# Mutating a minibinder against ureidoglycolate hydrolase

The starting design is an 83-residue minibinder that rests its third and fourth helices against ureidoglycolate hydrolase from Alphaproteobacteria. Every structure here is computed, and every binding outcome is inferred from those models rather than measured.

Target sequence: MISPVLLTPATFAPFGRVLQPGLGAVKRIRDGAVRLSQNPDFLDRDADAVDLALDFYDVAPHGAQLDAVQAERHPHSAQLFVPLAEARYLVVVWPMHPDAHARAFVGGPGQAVIYKPGIWHHGIVAIERQTPFASLLWRTRTGNDTEFFALPKPVVIDLEGPVQ

Starting binder: MSLYEIVKGSEEDREKLKAVISDIIENNPDLNEQEKEILLEFLEELFEYPSEEALKFFLDTLGIFMPEFDEEKIMELYEKYSR

In silico complex, binder last:
């Protein structure tokens, strides 16, 4: 059973980015009424991924644990998730290949997450309640945007325990 | 010879490369203990599940934390370590 850690830019850096207010190129505009946090060129892609898609996920919560049975990846594009509610969510990623040990992160309100192109991950998971997300992904014209891998043994992630 | 050929090579060559990389991680004063643990765990996993993608993931990750240690530099150190 894996106990997740807090989602932070530093701990997630091998897998992608964490974006939130106060990170990036930060400046005050409109006489200080607005703090703008700029992050240009945030969604990497290769030449085959040409159509930017904005999708909305409404994700049902899990119980006490996740039994992950499948990993997926997008070899041609990074993928962004932005939580649209004040709720915690789970990110599960594998370094290299799903034969490696999974790493699990708990994200919170205001934390957007980006997977690098080709990073094996589990679909985004809601923890306490149904949680809406916006997602950005560059799609190919050929429809080969997602690869799947069936895990030979379920990866079990604790959703009730303390987060380190 | 490439790093990937060593990673897929003899147990002796694999253990030598692993030792070289472990030493540069352990002895880097710019890494905290959590960063060293992350890199050492990924190093173990690279040798357990070797592939070109795994090597690329590892080198990219190493470049985030230790940008002076690219593939060329690691190969140089490997050749000096014990040949």
């Amino acid at each position: 059973m894996i106990s997740p850690v807090l989602l932070t830019p530093a701990t997630f850096a091998p897998f992608g980015r964490v974006l939130q207010p106060g990170l990036g190129a930060v400046k005050r505009i409109r006489d200080g009424a607005v703090r703008l946090s700029q992050n240009p060129d945030f969604l990497d892609r290769d030449a085959d991924a040409v159509d930017l898609a904005l999708d909305f996920y409404d994700v049902a919560p899990h119980g006490a644990q996740l039994d992950a049975v499948q990993a997926e990846r997008h070899p041609h594009s990074a993928q962004l998730f932005v939580p649209l509610a004040e709720a915690r969510y789970l990110v599960v990623v594998w370094p290299m290949h799903p034969d490696a040990h999974a790493r699990a992160f708990v994200g919170g309100p205001g934390q957007a997450v980006i997977y690098k192109p080709g990073i094996w991950h589990h679909g985004i998971v809601a923890i306490e309640r149904q949680t809406p997300f916006a997602s950005l992904l560059w799609r190919t014209r050929t429809g080969n945007d997602t690869e799947f891998f069936a895990l030979p043994k379920p990866v079990v992630i604790d959703l009730e325990g303390p987060v380190q | 010879m490439s790093l990937y050929e060593i990673v897929k090579g003899s147990e002796e060559d694999r253990e030598k490369l692993k030792a070289v990389i472990s030493d540069i991680i352990e002895n880097n004063p710019d890494l905290n203990e959590q960063e060293k643990e992350i890199l050492l765990e990924f190093l173990e996993e690279l040798f357990e599940y070797p592939s070109e993608e795994a090597l690329k993931f590892f080198l990219d990750t190493l470049g985030i934390f230790m940008p002076e240690f690219d593939e060329e530099k690691i190969m140089e150190l490997y050749e000096k370590y014990s040949r």

Binder Phe42 and Phe57 share a hydrophobic patch formed by target Pro14, Phe15 and Pro95. Nearby, binder Ala54, Thr61 and Ile64 meet target Met96, Pro14 and Ala13, respectively. Binder Glu41 and Glu45 form salt bridges with target Arg103, binder Glu53 pairs with target Arg73, and binder Tyr49, in a loop, hydrogen-bonds to the backbone of target Asp99.

Each mutant is compared with the parent sequence, the best design so far.

## 1. F57E+I64W

The F57E+I64W mutant is predicted to bind far less tightly than the parent sequence. It cannot be placed reliably on the target. Putting a carboxylate where binder Phe57 covers nonpolar side chains is a likely cause, although the bulky tryptophan near target Ala13 may contribute. Neither mutation is kept.

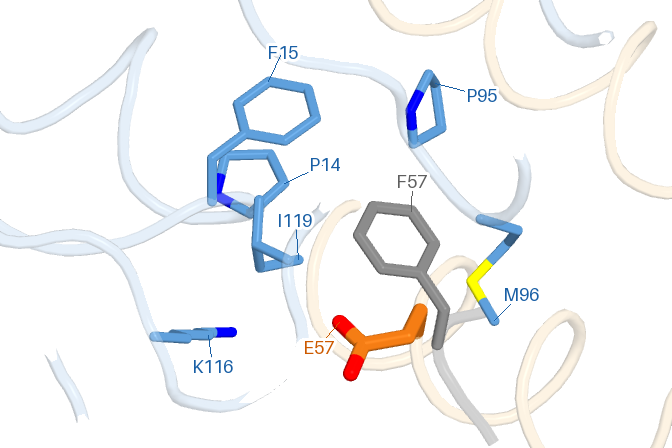
F57E, with the old side chain gray, the new one orange, and target residues including Pro14, Phe15 and Met96 blue. The close-ups each come from a single predicted structure, whose polar contacts are dashed; the text goes by what most predictions agree on, which may be fewer bonds.

## 2. E35L

E35L is predicted to be favorable for binding. Binder Glu35, in helix 3, has no lasting contact, while leucine just grazes target Ala10. Binder Ile38 and Phe65 gain contacts with target Thr11 and Pro14, respectively, although binder Tyr49 loses its hydrogen bond. A nonpolar residue may help this edge settle against the target. E35L joins the parent sequence.

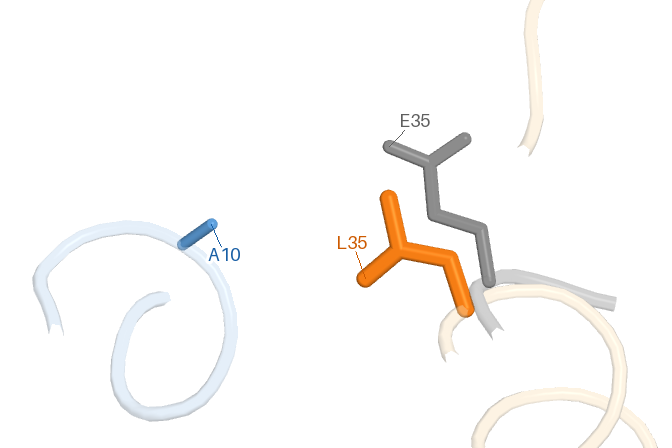
E35L beside target Ala10.

## 3. E45I+F58Y

Benchmarked against the parent sequence, E45I+F58Y ranks about equally for predicted binding. Binder Ile45 exchanges the salt bridge to target Arg103 for nonpolar contacts with target Pro95, Met96 and Ala100, which may compensate. Binder position 58 loses a marginal contact with target Met96. The parent sequence stands.

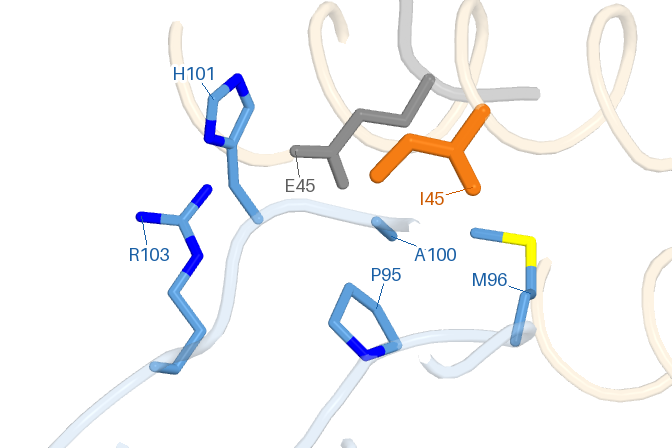
E45I with target Pro95, Met96, Ala100 and Arg103.

## 4. L55A+F65Y

L55A+F65Y merits a look, because it improves modelled binding. Binder Tyr65 preserves the ring's contact with target Pro14, reaches target Ala10 and Ala13, and hydrogen-bonds to the Ala10 backbone. Binder Tyr49 also regains its hydrogen bond. The added hydroxyl is a plausible explanation, but L55A, which makes no steady contact, could act through the fold. Both are carried forward.

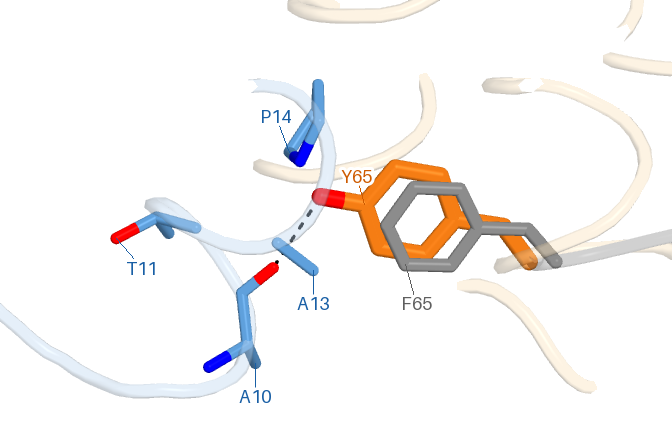
F65Y with target Ala10, Thr11, Ala13 and Pro14.

## 5. S82G

Predicted affinity following S82G turns out essentially unchanged. Neither serine nor glycine engages the target from this loop near the binder's C terminus. The mutation is not adopted.

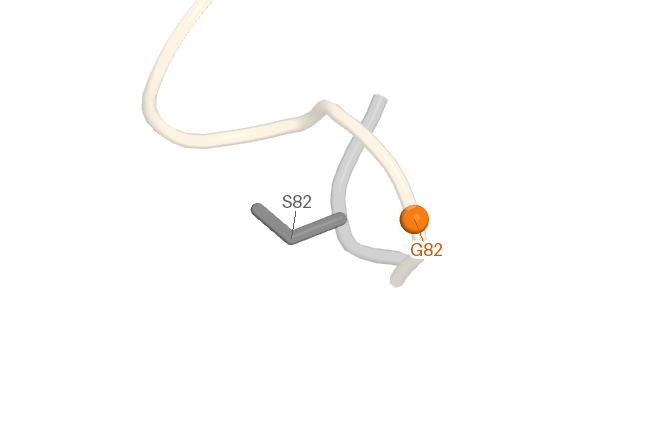
S82G, with no target residue near enough to draw.

## 6. E45G+A54V

Introduced into this binder, E45G+A54V is a large setback for predicted binding. Binder Gly45 gives up the salt bridge to target Arg103 and offers almost nothing in return, while binder Val54 still meets target Met96. Glycine and valine also favor helices less than the residues they replace, so either may contribute. Both are discarded.

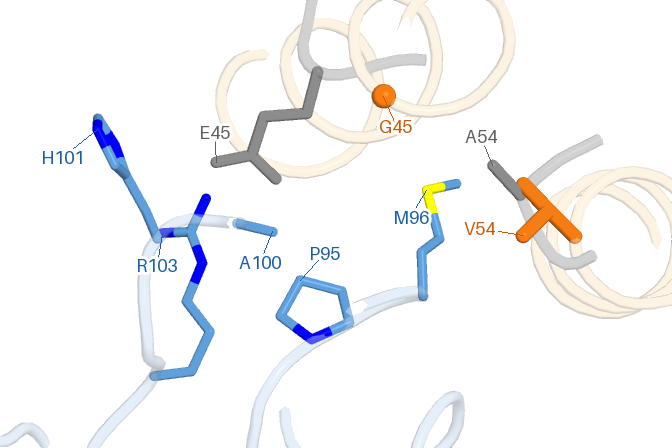
E45G+A54V with target Met96, His101 and Arg103.

## 7. L35A

Taken alone, L35A is expected to loosen binding relative to the parent sequence. Alanine loses the leucine's glancing contacts with target Ala10 and Thr11, and binder Gln34 and Ile38 also let go of Thr11. This suggests that binder Leu35 supports its neighbors' packing, and it stays.

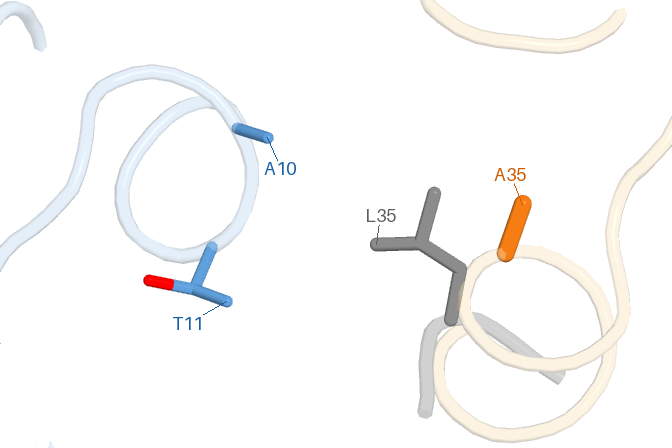
L35A beside target Ala10 and Thr11.

## 8. F42S+F57Y

F42S+F57Y is computed to be strongly unfavorable for binding, and the models yield no dependable complex. One central binder ring is removed and the other gains a hydroxyl, probably leaving a poor match for target Pro14, Phe15 and Pro95. The pair is dropped.

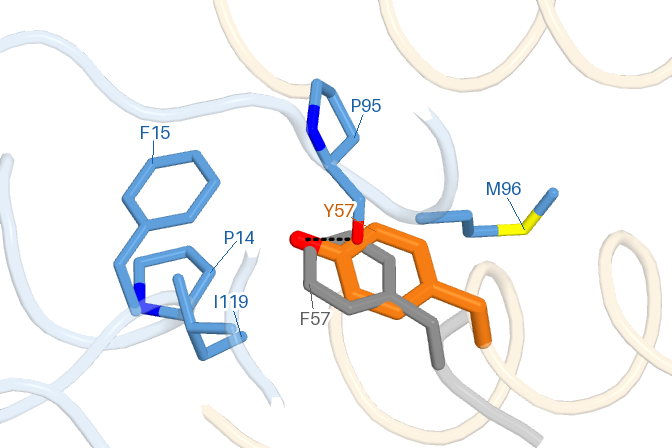
F57Y with target Pro14, Phe15, Pro95, Met96 and Ile119.

## 9. E45F+F57Y

Against the parent sequence, E45F+F57Y ranks far lower for predicted binding. Binder Tyr57 hydrogen-bonds to the backbone of target Pro14 and lies against target Lys116 and Ile119, leaving Phe15, Pro95 and Met96. Binder Phe45 trades the salt bridge for contacts with target Met96, Asp99 and Ala100. The binder appears to shift, so a new hydrogen bond need not mean a better fit. Neither mutation is kept.

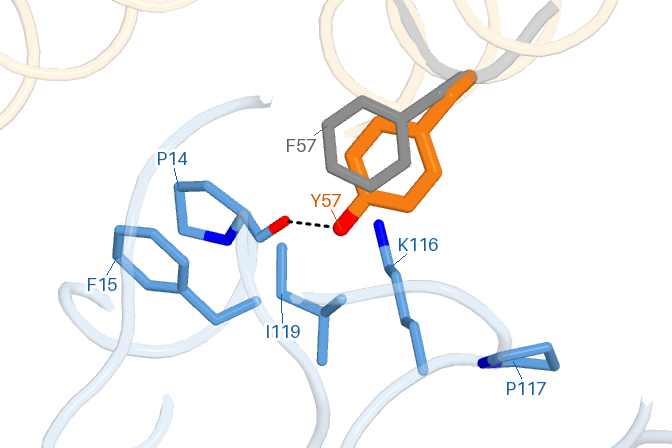
F57Y near target Pro14, Lys116 and Ile119, with the old binder laid onto the new pose.

## 10. E41I+Y65F

E41I+Y65F merits a look, because it sharply impairs modelled binding. Binder Ile41 only brushes target Arg103, and binder Phe65 loses both the contact and the hydrogen bond with target Ala10. The salt bridge and hydrogen bond disappear together, so their costs cannot be separated. The parent sequence stands.

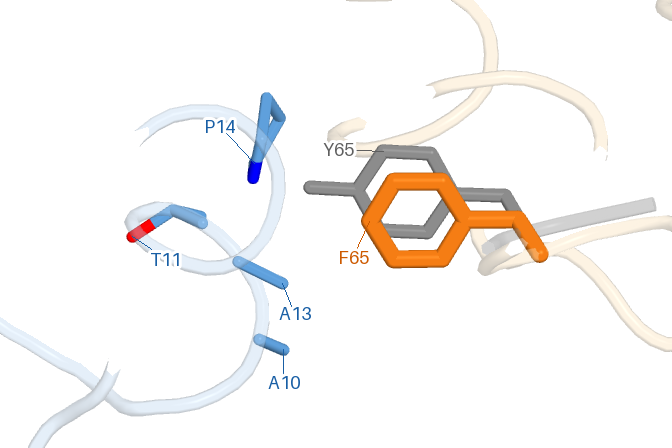
Y65F with target Ala10, Thr11, Ala13 and Pro14.

## 11. F42Y+E53S

Computed affinity after F42Y+E53S is much lower. Binder Tyr42 touches target Arg103 but leaves the hydrophobic patch, perhaps because its hydroxyl is costly to bury. Binder Ser53 meets target Met96 instead of pairing with target Arg73. The salt bridge from binder Glu41 and the hydrogen bond from binder Tyr49 also vanish. Both mutations are discarded.

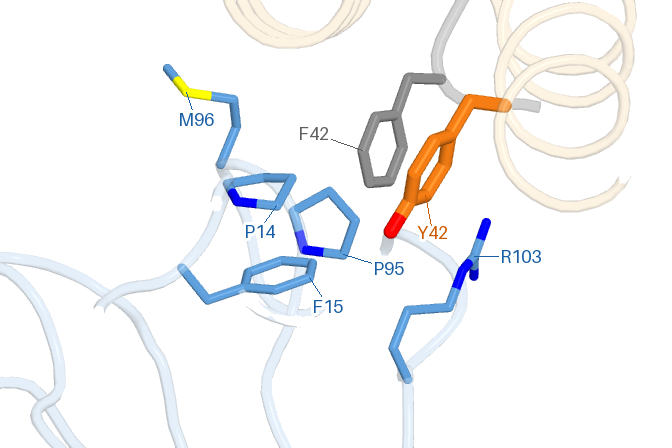
F42Y with target Pro14, Phe15, Pro95 and Arg103.

## 12. E41D+E45Y

In this binder, E41D+E45Y is a roughly neutral change for predicted binding. Binder Asp41 keeps the salt bridge to target Arg103 and hydrogen-bonds to target His101, while binder Tyr45 covers target Met96, Asp99 and Ala100. Binder Glu37 now pairs with Arg103, possibly standing in for the lost glutamate. The pair is not adopted.

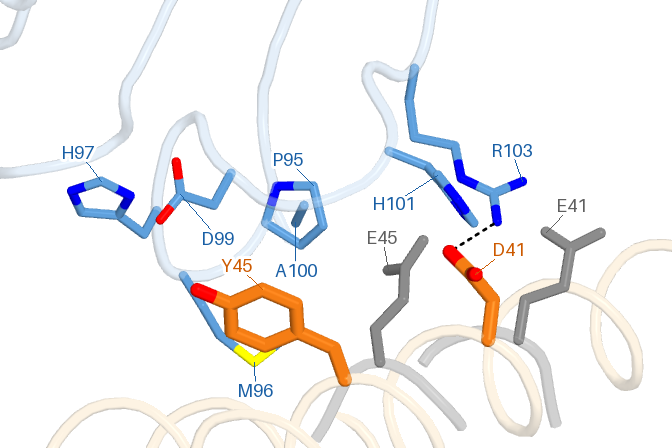
E41D+E45Y with target Met96, Asp99, Ala100, His101 and Arg103.

## 13. F57M

On its own, the F57M mutant is predicted to bind far less tightly than the parent sequence. Binder Met57 still reaches target Phe15, Pro95 and Met96, but misses Pro14 and Ile119. Hydrophobicity alone seems insufficient without the breadth of a ring. Phenylalanine stays.

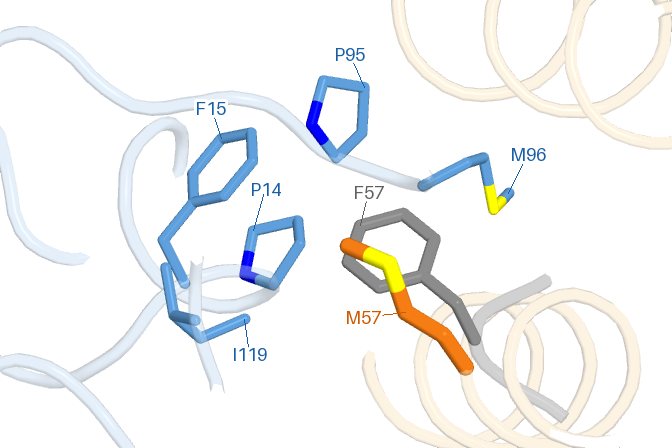
F57M with target Pro14, Phe15, Pro95, Met96 and Ile119.

## 14. F42I+E45T

F42I+E45T is unfavorable for modelled binding. Of the phenylalanine's partners, binder Ile42 retains only target Pro14. Binder Thr45 touches target Met96 and Ala100 but cannot form a salt bridge. Reduced packing and lost charge pairing may both matter, and neither mutation is kept.

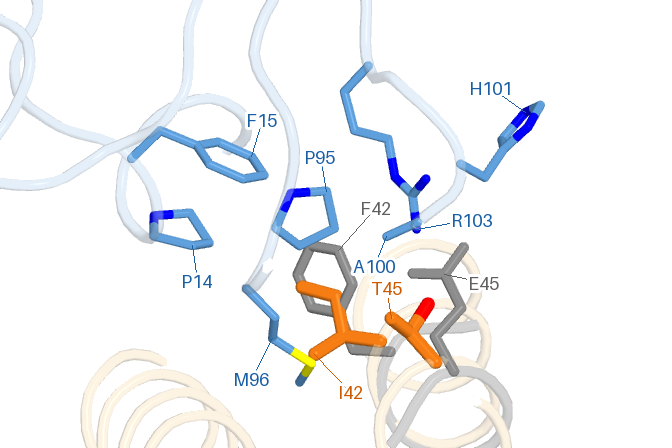
F42I+E45T with target Pro14, Met96, Ala100 and Arg103.

## 15. E45F+F57D

Compared with the parent sequence, E45F+F57D ranks far lower for predicted binding. No trustworthy bound arrangement emerges. The mutations remove a partner for target Arg103 and put a charge opposite the hydrophobic patch, the latter probably being more damaging. Both are dropped.

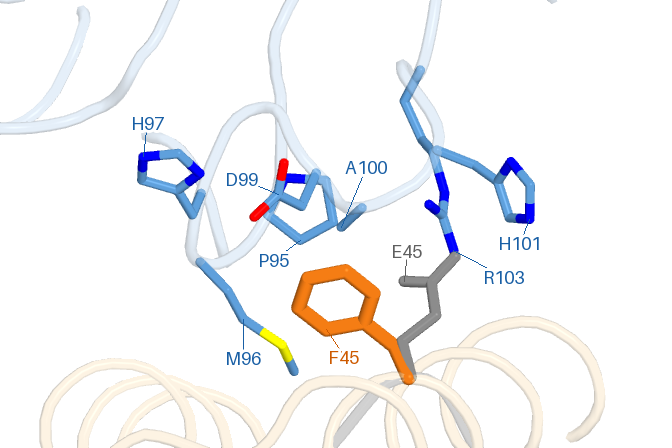
E45F near target Met96, Ala100 and Arg103, with the mutant laid onto the earlier design's pose.

## 16. F57A

F57A deserves attention, because it severely impairs predicted binding. The binder no longer finds a convincing position on the target. Alanine adds no charge, so removing the ring appears sufficient to disrupt the interface. The parent sequence stands.

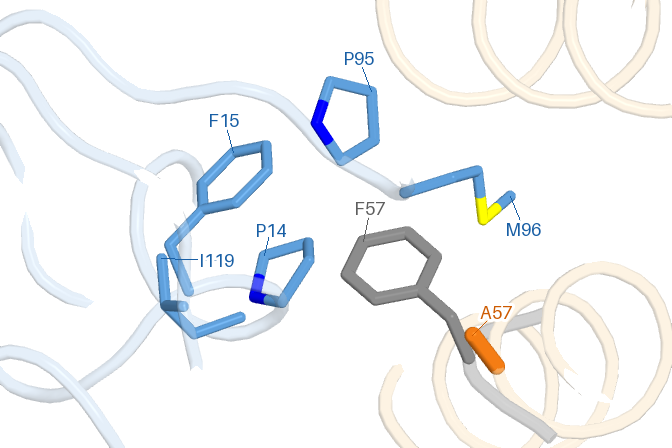
F57A with target Pro14, Phe15, Pro95, Met96 and Ile119.

## 17. E37Q+T61S

Predicted affinity following E37Q+T61S turns out higher. Binder position 37 loses its charge but has no persistent target contact before or after. Binder Ser61, a methyl group smaller than threonine, still touches target Pro14. These contacts do not explain the gain. Both mutations enter the parent sequence.

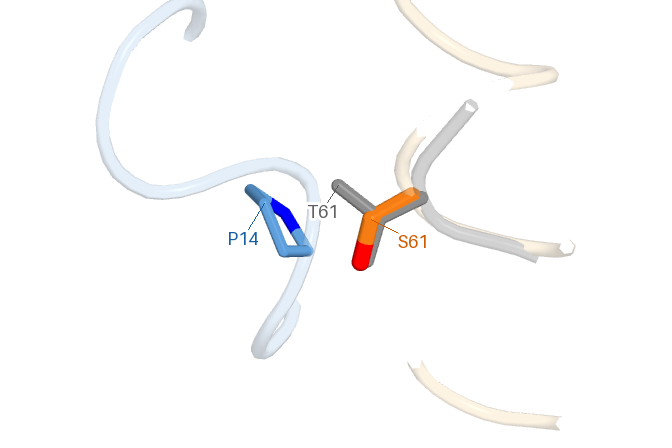
T61S beside target Pro14.

## 18. E45A+Y49D

Introduced into this binder, E45A+Y49D is a setback for predicted binding. Binder Glu45 pairs with target Arg103 and, in this parent, hydrogen-bonds to target His101, whereas alanine only meets target Met96. Binder Asp49 replaces a ring resting on target Asp99 and Ala100 with a negative charge near Asp99, probably causing repulsion. Neither is kept.

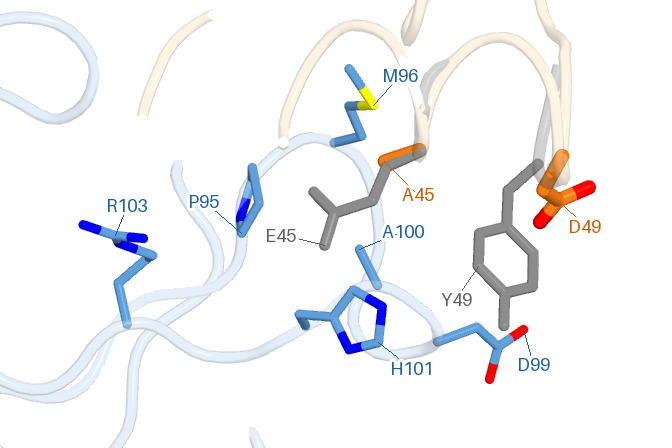
E45A+Y49D with target Met96, Asp99, His101 and Arg103.

## The resulting design

The best design carries E35L+E37Q+L55A+T61S+F65Y. It ranks far above the starting design for predicted binding, and its interface is modelled with confidence.

Final binder: MSLYEIVKGSEEDREKLKAVISDIIENNPDLNEQLKQILLEFLEELFEYPSEEAAKFFLDSLGIYMPEFDEEKIMELYEKYSR

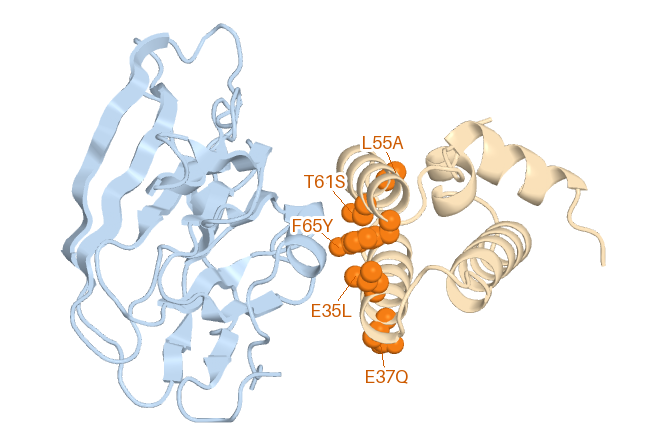
The final complex, with the target pale blue, the binder pale orange and side chains that differ from the start as orange spheres.

## What this target wants

The predictions favor phenylalanine at binder positions 42 and 57, covering target Pro14, Phe15 and Pro95. The evidence is firmest at 57, where single mutations isolate the effect. At the edge, they favor binder Leu35 near target Ala10 and Thr11, and designs in which binder Tyr65 hydrogen-bonds to the Ala10 backbone.

Around this core, the favored designs face target Arg103 with an acid at binder position 41, target Arg73 with binder Glu53, and target Asp99 with binder Tyr49, although these positions change only in double mutants. Glutamate suits binder position 45, while isoleucine and tyrosine are tolerated in the combinations tried.

The models argue against shrinking either central ring or making it more polar, removing a salt bridge without compensating contacts, and placing a negative charge beside target Asp99.